# Designing a minibinder against a Neisseria TIR domain protein

The target is the CD-NTase-associated protein 12/Pycsar effector protein TIR domain-containing protein from Neisseria.

Target sequence: MGLDIFEEINNAILDLQSSELQTFEWSLKRLNELLNDEVLKVHNDELTENLNLEKLLEDSSNTGGSFVGSSKLLLPTDMKERLGYIILLVNWLSNDTNEVLDFCHHYFYSGNKIIAGIHSFNRQVLIPFARDYKNYITRKGANMEVKSSSIVSNNVFIVHGRDDLLKVEVARLIEKLGLSAIILHEQPNSGKTIIEKIEEYTNVGFGIVLYTPCDIGGQKLSNLDTDLKPRARQNVVFEHGYLIGKLGRNKVCALVKEEVEFPSDISGVVYQKVDDAGGWKLKLAIELKQAGYSIDLNILC

Starting binder sequence: DRGFFAELLEFLREFENGSLDEFERQLELFVDRQERRYERRLRRRGFSEREIRREMDEFRDFLRFAFEDVLEYWIDRQRRR

Backbone model:
């Protein structure tokens, strides 16, 4: 049953496309059964909360009115809301199959065949849903593991520049503390940025940004070496801001190696200097504990 | 109240068994009732006589094709029994 639930959902939708008057009920009920699989329950509960299908149908019924002229089903353009309403529609239609032909004819009139409205509904709504739902759940599934647990996520992002030694030390510390380090790299030849990778992860509770002296910067008109200062790569600064927006300021910590120039807009952010004696390790562990992680600080003694 | 297709599905369940002649006669009666019901609904909604004539012509075209689809469905179901 659940080896690849999205492939099974897609197959049920394709079966509905080839259905006839004697078979459409079974195909639709099968689709609803798949959508009610326990593996999807947490996601579907979130997608459908605060939605009102009766209100949607009432509003849609006011958009037109002849047997041969289609009314407009007022599905929202917001992806989350749209997916939630389609889940509710499938559930309603699968449990009240006497309404299916009238609903599909009313909103998706396509011709003079009895089944035509169902095939039109399937083409316009359910086939795109199969793709969009899979994409949404795949990204949301990792994030929902964090949200559906009473425990803060054990996954910690590490965003870094060019200092391979520091990232390994940070990753080792994170794993020593019982957490899972996710080290994000730019792909030099395929087009996925660190931000695109961050968007793919849905189950992360904390971010660590490594500020190391990878570049030199100064005023554009200056020629004096003393006017140039070490700074992090521009991408790291931007990625730091993105993480603050995604996780919140209290879930992001910057580790700063040596004297590094900061953008003025990031003042007030938690940062720790990387000292040679390793004091930064205890300070980082304290930041994680304050962010809600269960940290045994004695491990660091 | 109930939509055309909901009543059609109920009709098909009610007349699942019987002779072809009996089914065809009952289907003609069903279609006649649906035609009259739709016309009354258009009048209650305030359609003009010209609008009603246009809507009823289109509905009758649909009913003609639906009659053929339903009859083929019923005959095919009898062969499988």
């Amino acid at each position: 049953m659940g080896l690849d639930i999205f492939e099974e959902i897609n197959n049920a939708i394709l079966d509905l496309q080839s259905s006839e008057l004697q078979t459409f009920e079974w195909s639709l009920k099968r689709l609803n059964e798949l959508l009610n699989d326990e593996v999807l329950k947490v996601h579907n509960d979130e997608l459908t909360e605060n939605l009102n299908l009766e209100k949607l149908l009432e509003d849609s019924s006011n958009t037109g009115g002849s047997f041969v002229g289609s009314s407009k089903l007022l599905l929202p353009t917001d992806m989350k809301e749209r997916l939630g309403y389609i889940i509710l529609l499938v559930n309603w239609l699968s449990n009240d199959t006497n309404e299916v032909l009238d609903f599909c004819h009313h909103y998706f009139y396509s011709g003079n065949k009895i089944i035509a409205g169902i095939h039109s509904f399937n083409r316009q709504v359910l086939i795109p849903f199969a793709r969009d739902y899979k994409n949404y759940i795949t990204r949301k599934g990792a994030n929902m593991e964090v949200k559906s647990s009473s425990i803060v996520s054990n996954n910690v992002f590490i965003v870094h520049g060019r200092d391979d030694l520091l990232k390994v030390e940070v990753a080792r510390l994170i794993e020593k503390l019982g957490l899972s380090a996710i080290i994000l790299h730019e792909q030099p030849n395929s087009g996925k940025t660190i931000i695109e990778k961050i968007e793919e992860y849905t189950n992360v509770g904390f971010g660590i940004v490594l500020y190391t002296p990878c570049d030199i910067g100064g005023q554009k008109l200056s020629n004096l070496d003393t006017d140039l200062k070490p700074r992090a790569r521009q991408n790291v600064v931007f990625e730091h801001g993105y993480l603050i927006g995604k996780l919140g300021r209290n879930k992001v910590c910057a580790l700063v190696k040596e004297e590094v120039e900061f953008p003025s807009d990031i003042s007030g952010v938690v940062y720790q200097k990387v000292d040679d004696a390793g004091g930064w390790k205890l300070k980082l562990a304290i930041e994680l504990k304050q962010a809600g992680y269960s940290i045994d600080l004695n491990i660091l003694c | 109240d109930r939509g055309f297709f909901a009543e059609l599905l109920e009709f098909l369940r009610e007349f699942e068994n019987g002779s072809l002649d009996e089914f065809e006669r009952q289907l003609e009666l069903f279609v006649d009732r649906q035609e009259r019901r739709y016309e009354r609904r258009l009048r209650r909604r305030g359609f003009s006589e010209r609008e009603i004539r246009r809507e009823m012509d289109e509905f009758r075209d649909f009913l003609r094709f639906a009659f053929e689809d339903v009859l083929e469905y019923w005959i095919d179901r009898q062969r499988r029994r």

All structures and binding outcomes here are computed predictions, not measurements.

## Mutant 1

Does F5→Y + Y38→I + D69→N + R80→Y leave the binder gripping the target better or worse than the starting design?

Far worse, by prediction. Beforehand, binder F5 nestles among target L101, D102, H105 and I114, while binder Y38 and D69 hydrogen-bond to the backbones of target F67 and I114, respectively. Binder R80 only grazes the target. The mutant cannot be placed reliably, and no single mutation can be blamed. The starting design stays.

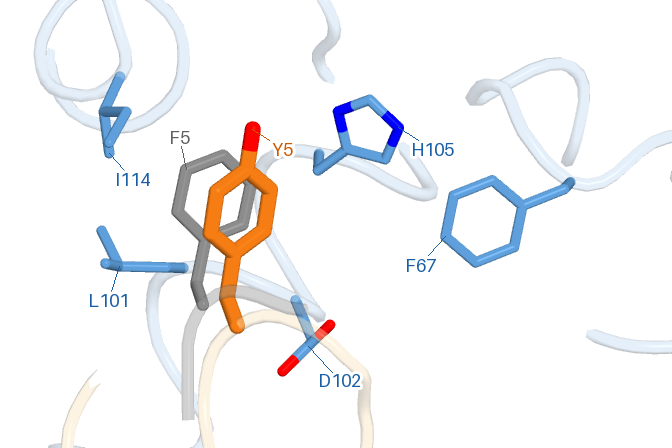
Binder F5→Y with target F67, L101, D102, H105 and I114, showing the old side chain in gray, the new in orange and target residues in blue. Here and below, any dashes link polar atoms that lie close in one sampled model; some don't hold up in repeat predictions, and the text doesn't count them.

## Mutant 2

Would you expect E55→H + L63→A to loosen the binder's hold?

No, the predicted hold tightens. In binder helix 3, H55 rests against target S66, which E55 only brushed, and binder E58 gains a hydrogen bond to that serine. Position 63 makes no lasting contact either way. A closer fit to this target loop may explain the gain. Both mutations carry forward.

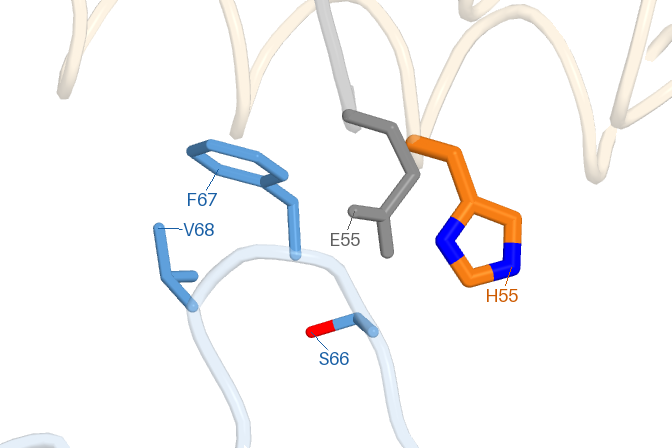
Binder E55→H beside target S66, F67 and V68.

## Mutant 3

Does A6→V + Q34→M favor binding or disfavor it?

It disfavors predicted binding. In binder helix 1, V6 keeps the backbone hydrogen bond to target D102 and adds contact with target N98. Position 34, in helix 2, has no steady target partner before or after. The contacts do not explain the decline, and the mutant is dropped.

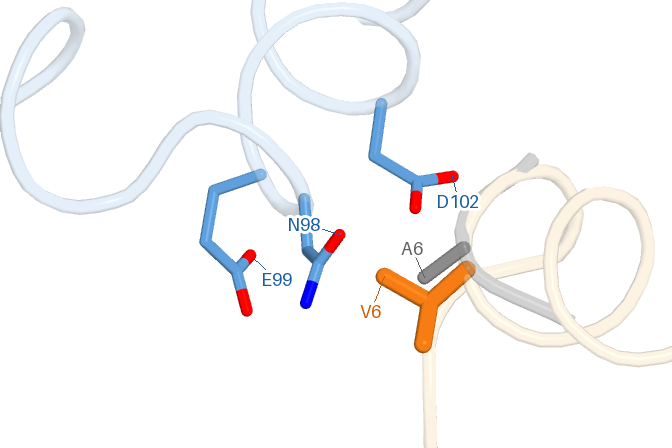
Binder A6→V near target N98, E99 and D102.

## Mutant 4

Does F5→V + E72→D make the binder less effective?

Yes, its predicted binding is far weaker. No dependable complex emerges. Valine may be too short to fill the space binder F5 occupies between target L101, H105 and I114. Binder E72 only skims target K113, but its mutation could also contribute. Neither is kept.

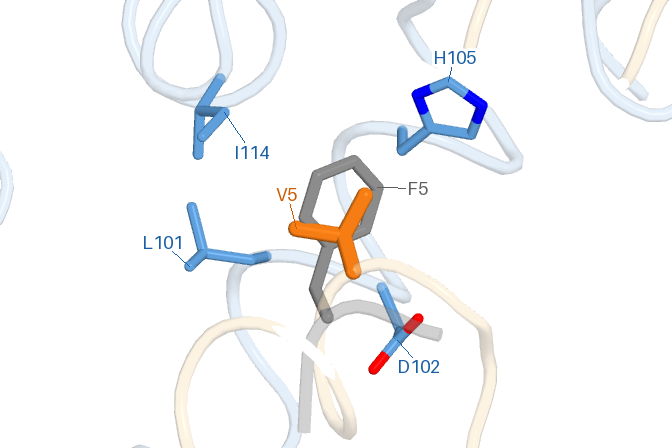
Binder F5→V, overlaid on the earlier pose, with target L101, D102, H105 and I114.

## Mutant 5

Does the binder bind better with R13→Y + Y73→M?

No, it is predicted to bind far worse. Binder position 13 loses a faint contact with target N98, which binder L9 now meets. Binder M73 lies against target L21, as the tyrosine did. These modest shifts do not account for so large a drop. The best design so far stands.

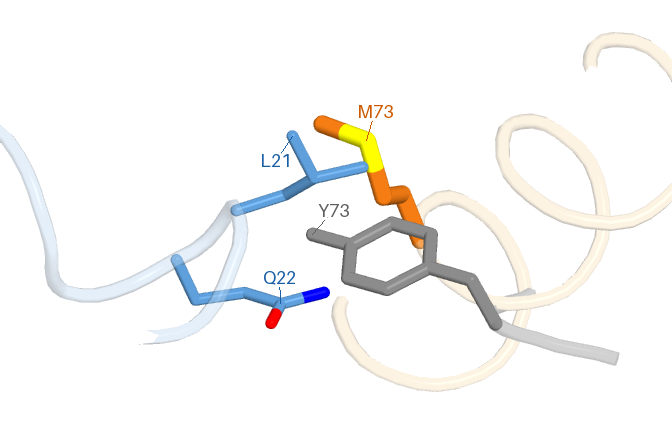
Binder Y73→M beside target L21 and Q22.

## Mutant 6

What verdict describes the predicted binding consequence of F5→Y + Q34→M + H55→Q + A66→I?

Improvement. Binder Y5 retains an aromatic ring and the contacts of F5, and M34 stays off the interface. Q55 touches target S66 more lightly than H55 did, the larger I66 brushes target I114 as well as N112, and binder R77 gains contact with target Q22.

No mutation earns the credit alone, and all four carry forward. F5→Y and Q34→M each appeared in a rejected mutant, so a poor combination does not rule out its members.

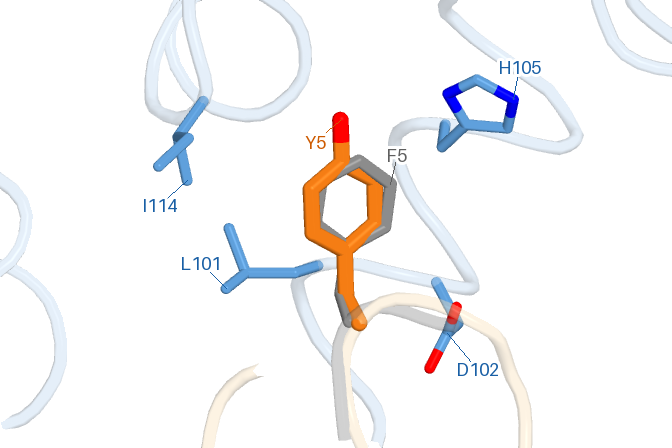
Binder F5→Y among target L101, D102, H105 and I114.

## Mutant 7

Does F59→K + D69→A leave binding better or worse than in the best design so far?

Far worse, the prediction says, with no trustworthy binding arrangement. Lysine puts a charge where binder F59 met the nonpolar ring of target F67. Alanine removes the D69 carboxylate, which formed a salt bridge with target K113 and a hydrogen bond to the target I114 backbone. Either could be costly, and both are discarded.

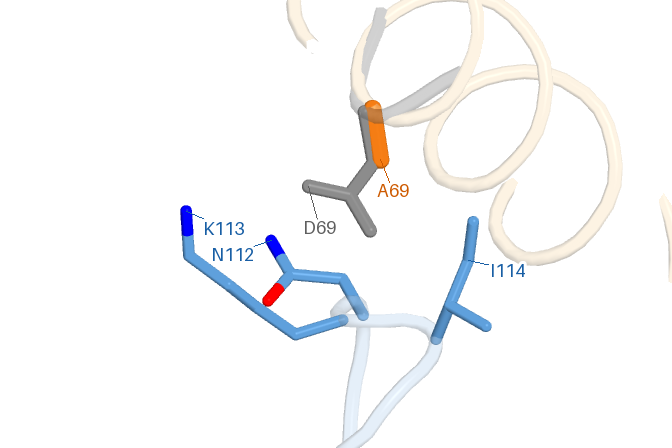
Binder D69→A, overlaid on the earlier pose, with target N112, K113 and I114.

## Mutant 8

Would you expect Y5→S + A6→R to loosen the hold?

Yes, the modelled hold loosens greatly, and the binder's placement becomes uncertain. Serine probably cannot replace the ring against target L101, H105 and I114. Arginine adds bulk where the backbone at the start of binder helix 1 hydrogen-bonds to target D102. Their effects cannot be separated, and neither is retained.

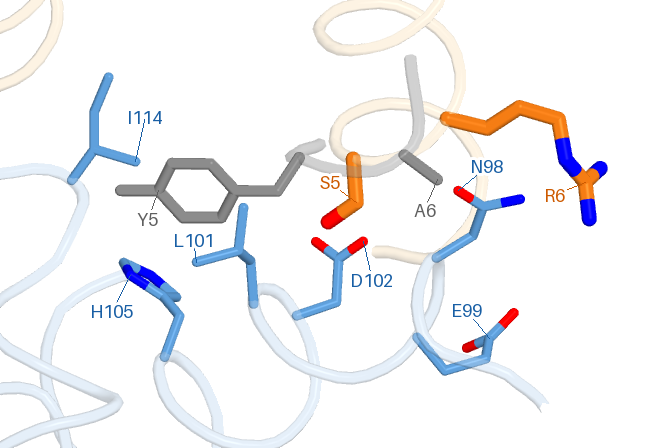
Binder Y5→S + A6→R, overlaid on the earlier pose, with target N98, E99, L101, D102, H105 and I114.

## Mutant 9

Does Y5→M + F62→K + F65→Q + V70→W favor binding or disfavor it?

It strongly disfavors computed binding. The binder loses the Y5 ring, the F62 ring that met target F67, V68, H105 and Y109, and the F65 ring beside target N112. Bulky tryptophan replaces a valine that grazed target I114. Lost packing and crowding are both plausible, but there is no reliable complex to check. The mutant is set aside.

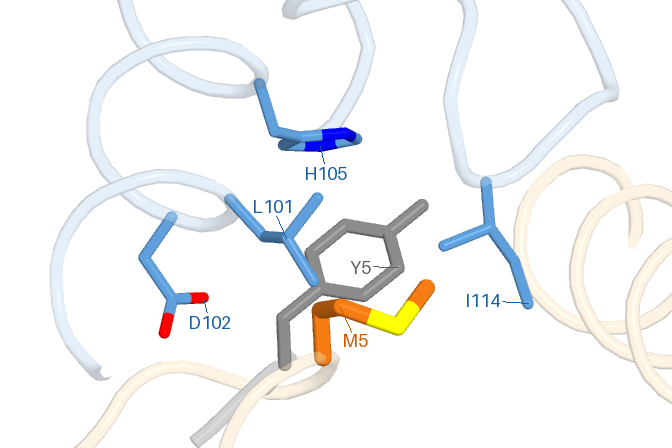
Binder Y5→M, overlaid on the earlier pose, with target L101, D102, H105 and I114.

## Mutant 10

Does F4→M + L9→M + F59→L + V70→G render the binder less effective?

Yes, much less effective in the prediction. Binder M4 and L59 still reach target F67, and M9 still meets target L101, but G70 loses the light touch on target I114. Elsewhere, contacts with target S66, V68 and K113 are lost, while others form with H105 and N98. Target F67 may prefer aromatic neighbors, and glycine may destabilize helix 3. Nothing carries forward.

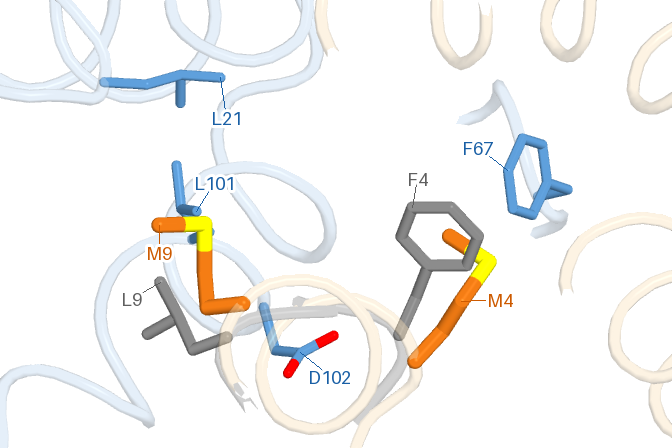
Binder F4→M + L9→M, with the old binder overlaid on the new pose, near target L21, F67, L101 and D102.

## Mutant 11

Does the binder bind better with F65→G + V70→T?

Yes, predicted binding improves. Position 65 gives up most of its contact with target N112, but binder D61 gains a backbone hydrogen bond to that residue and binder F62 now leans against it. T70, similar in size to valine, still grazes target I114, which binder L8 now engages. Contacts with target Y109 and Q22 are lost. Removing the ring may let helix 3 settle closer to the N112 loop, though neither mutation is tested alone. Both are kept.

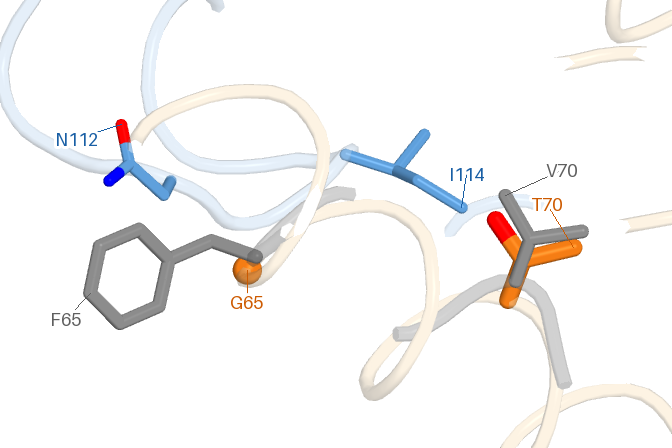
Binder F65→G + V70→T beside target N112 and I114.

## Mutant 12

What is the predicted effect of Y38→E + D61→R on binding?

None, or nearly so. Binder E38 still contacts target F67 but lacks tyrosine's hydrogen bond to its backbone. Position 61 loses its backbone hydrogen bond to target N112, while binder Y73 regains target Q22. Those bonds seem dispensable here, or their loss is offset. The best design so far is unchanged.

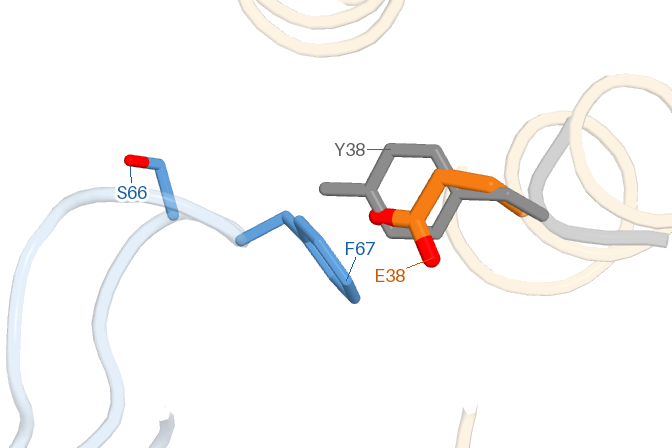
Binder Y38→E near target S66 and F67.

## Mutant 13

Is binding better or worse after F59→I + G65→R?

It is computed to be far worse. Binder I59 still meets target F67, though without a ring. R65 lies against target N112, while the contacts that binder L8, D61 and F62 gained in mutant 11 disappear. This fits the idea that bulk at 65 holds the loop away, but losing F59 may matter too. Both mutations are dropped.

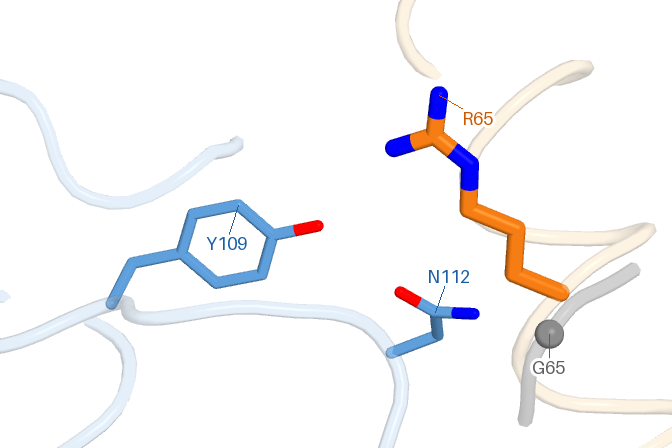
Binder G65→R with target Y109 and N112.

## Mutant 14

Would you expect Y5→L + T70→L to loosen the binder's grip?

Yes, the predicted grip loosens sharply. Binder L5 keeps target L101, D102 and H105 but no longer reaches I114. Binder D69 also loses its packing against I114, which L70, like threonine, only skims. A new salt bridge from binder R13 to target E25 apparently cannot compensate. Nonpolar character alone may be insufficient at position 5. The mutant is rejected.

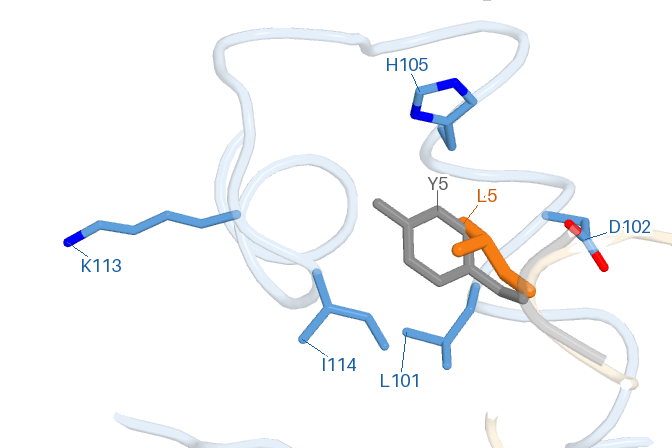
Binder Y5→L with target L101, D102, H105, K113 and I114.

## Mutant 15

Does F4→H + E58→W favor binding or disfavor it?

It heavily disfavors modelled binding, leaving no convincing placement. Histidine is more polar than the binder F4 ring that met target F67. Tryptophan replaces a glutamate that hydrogen-bonded to target S66 and lay against V68, so it may crowd that loop. Either could be responsible, and neither is kept.

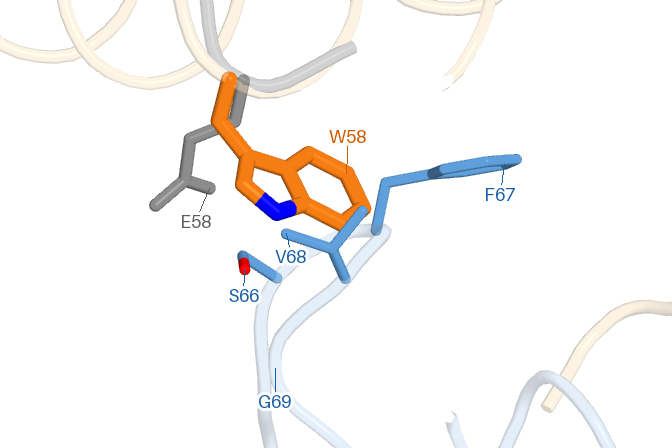
Binder E58→W, overlaid on the earlier pose, with target S66, F67, V68 and G69.

## What the target wants from a binder

The best design overall is mutant 11, predicted to bind far better than the start. It carries F5→Y + Q34→M + E55→Q + L63→A + F65→G + A66→I + V70→T.

Final binder sequence: DRGFYAELLEFLREFENGSLDEFERQLELFVDRMERRYERRLRRRGFSEREIRRQMDEFRDFARGIFEDTLEYWIDRQRRR

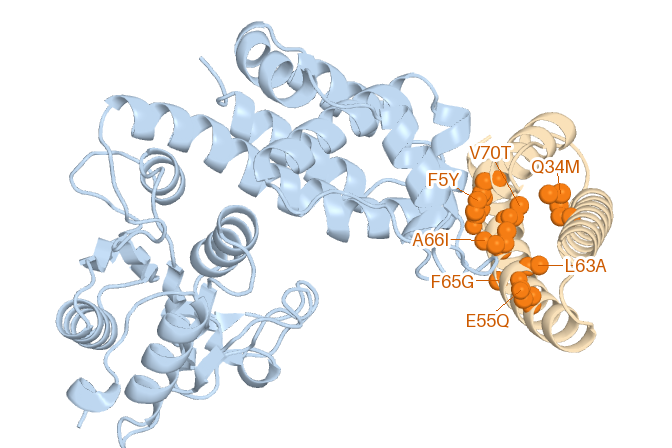
The final complex, with the target in pale blue, the binder in pale orange and side chains that differ from the start as orange spheres.

Every mutant combines mutations, so preferences at single positions are inferences. In binder helix 1, the predictions favor F or Y at 5, spanning target L101, H105 and I114, with nonpolar L8 and L9 alongside. The backbone of binder residues 4–6 hydrogen-bonds to target D102.

Around target F67, they favor aromatic rings at binder 4, 59 and 62, with binder E58 hydrogen-bonding to target S66. Along the target's N112–I114 loop, they favor a binder with little bulk at 65, a nonpolar residue at 66, aspartate at 69 and a compact V or T at 70.

The predictions argue against nonaromatic residues at binder 5 or 59, lysine among the rings around target F67, and either glycine or a large side chain at binder 70.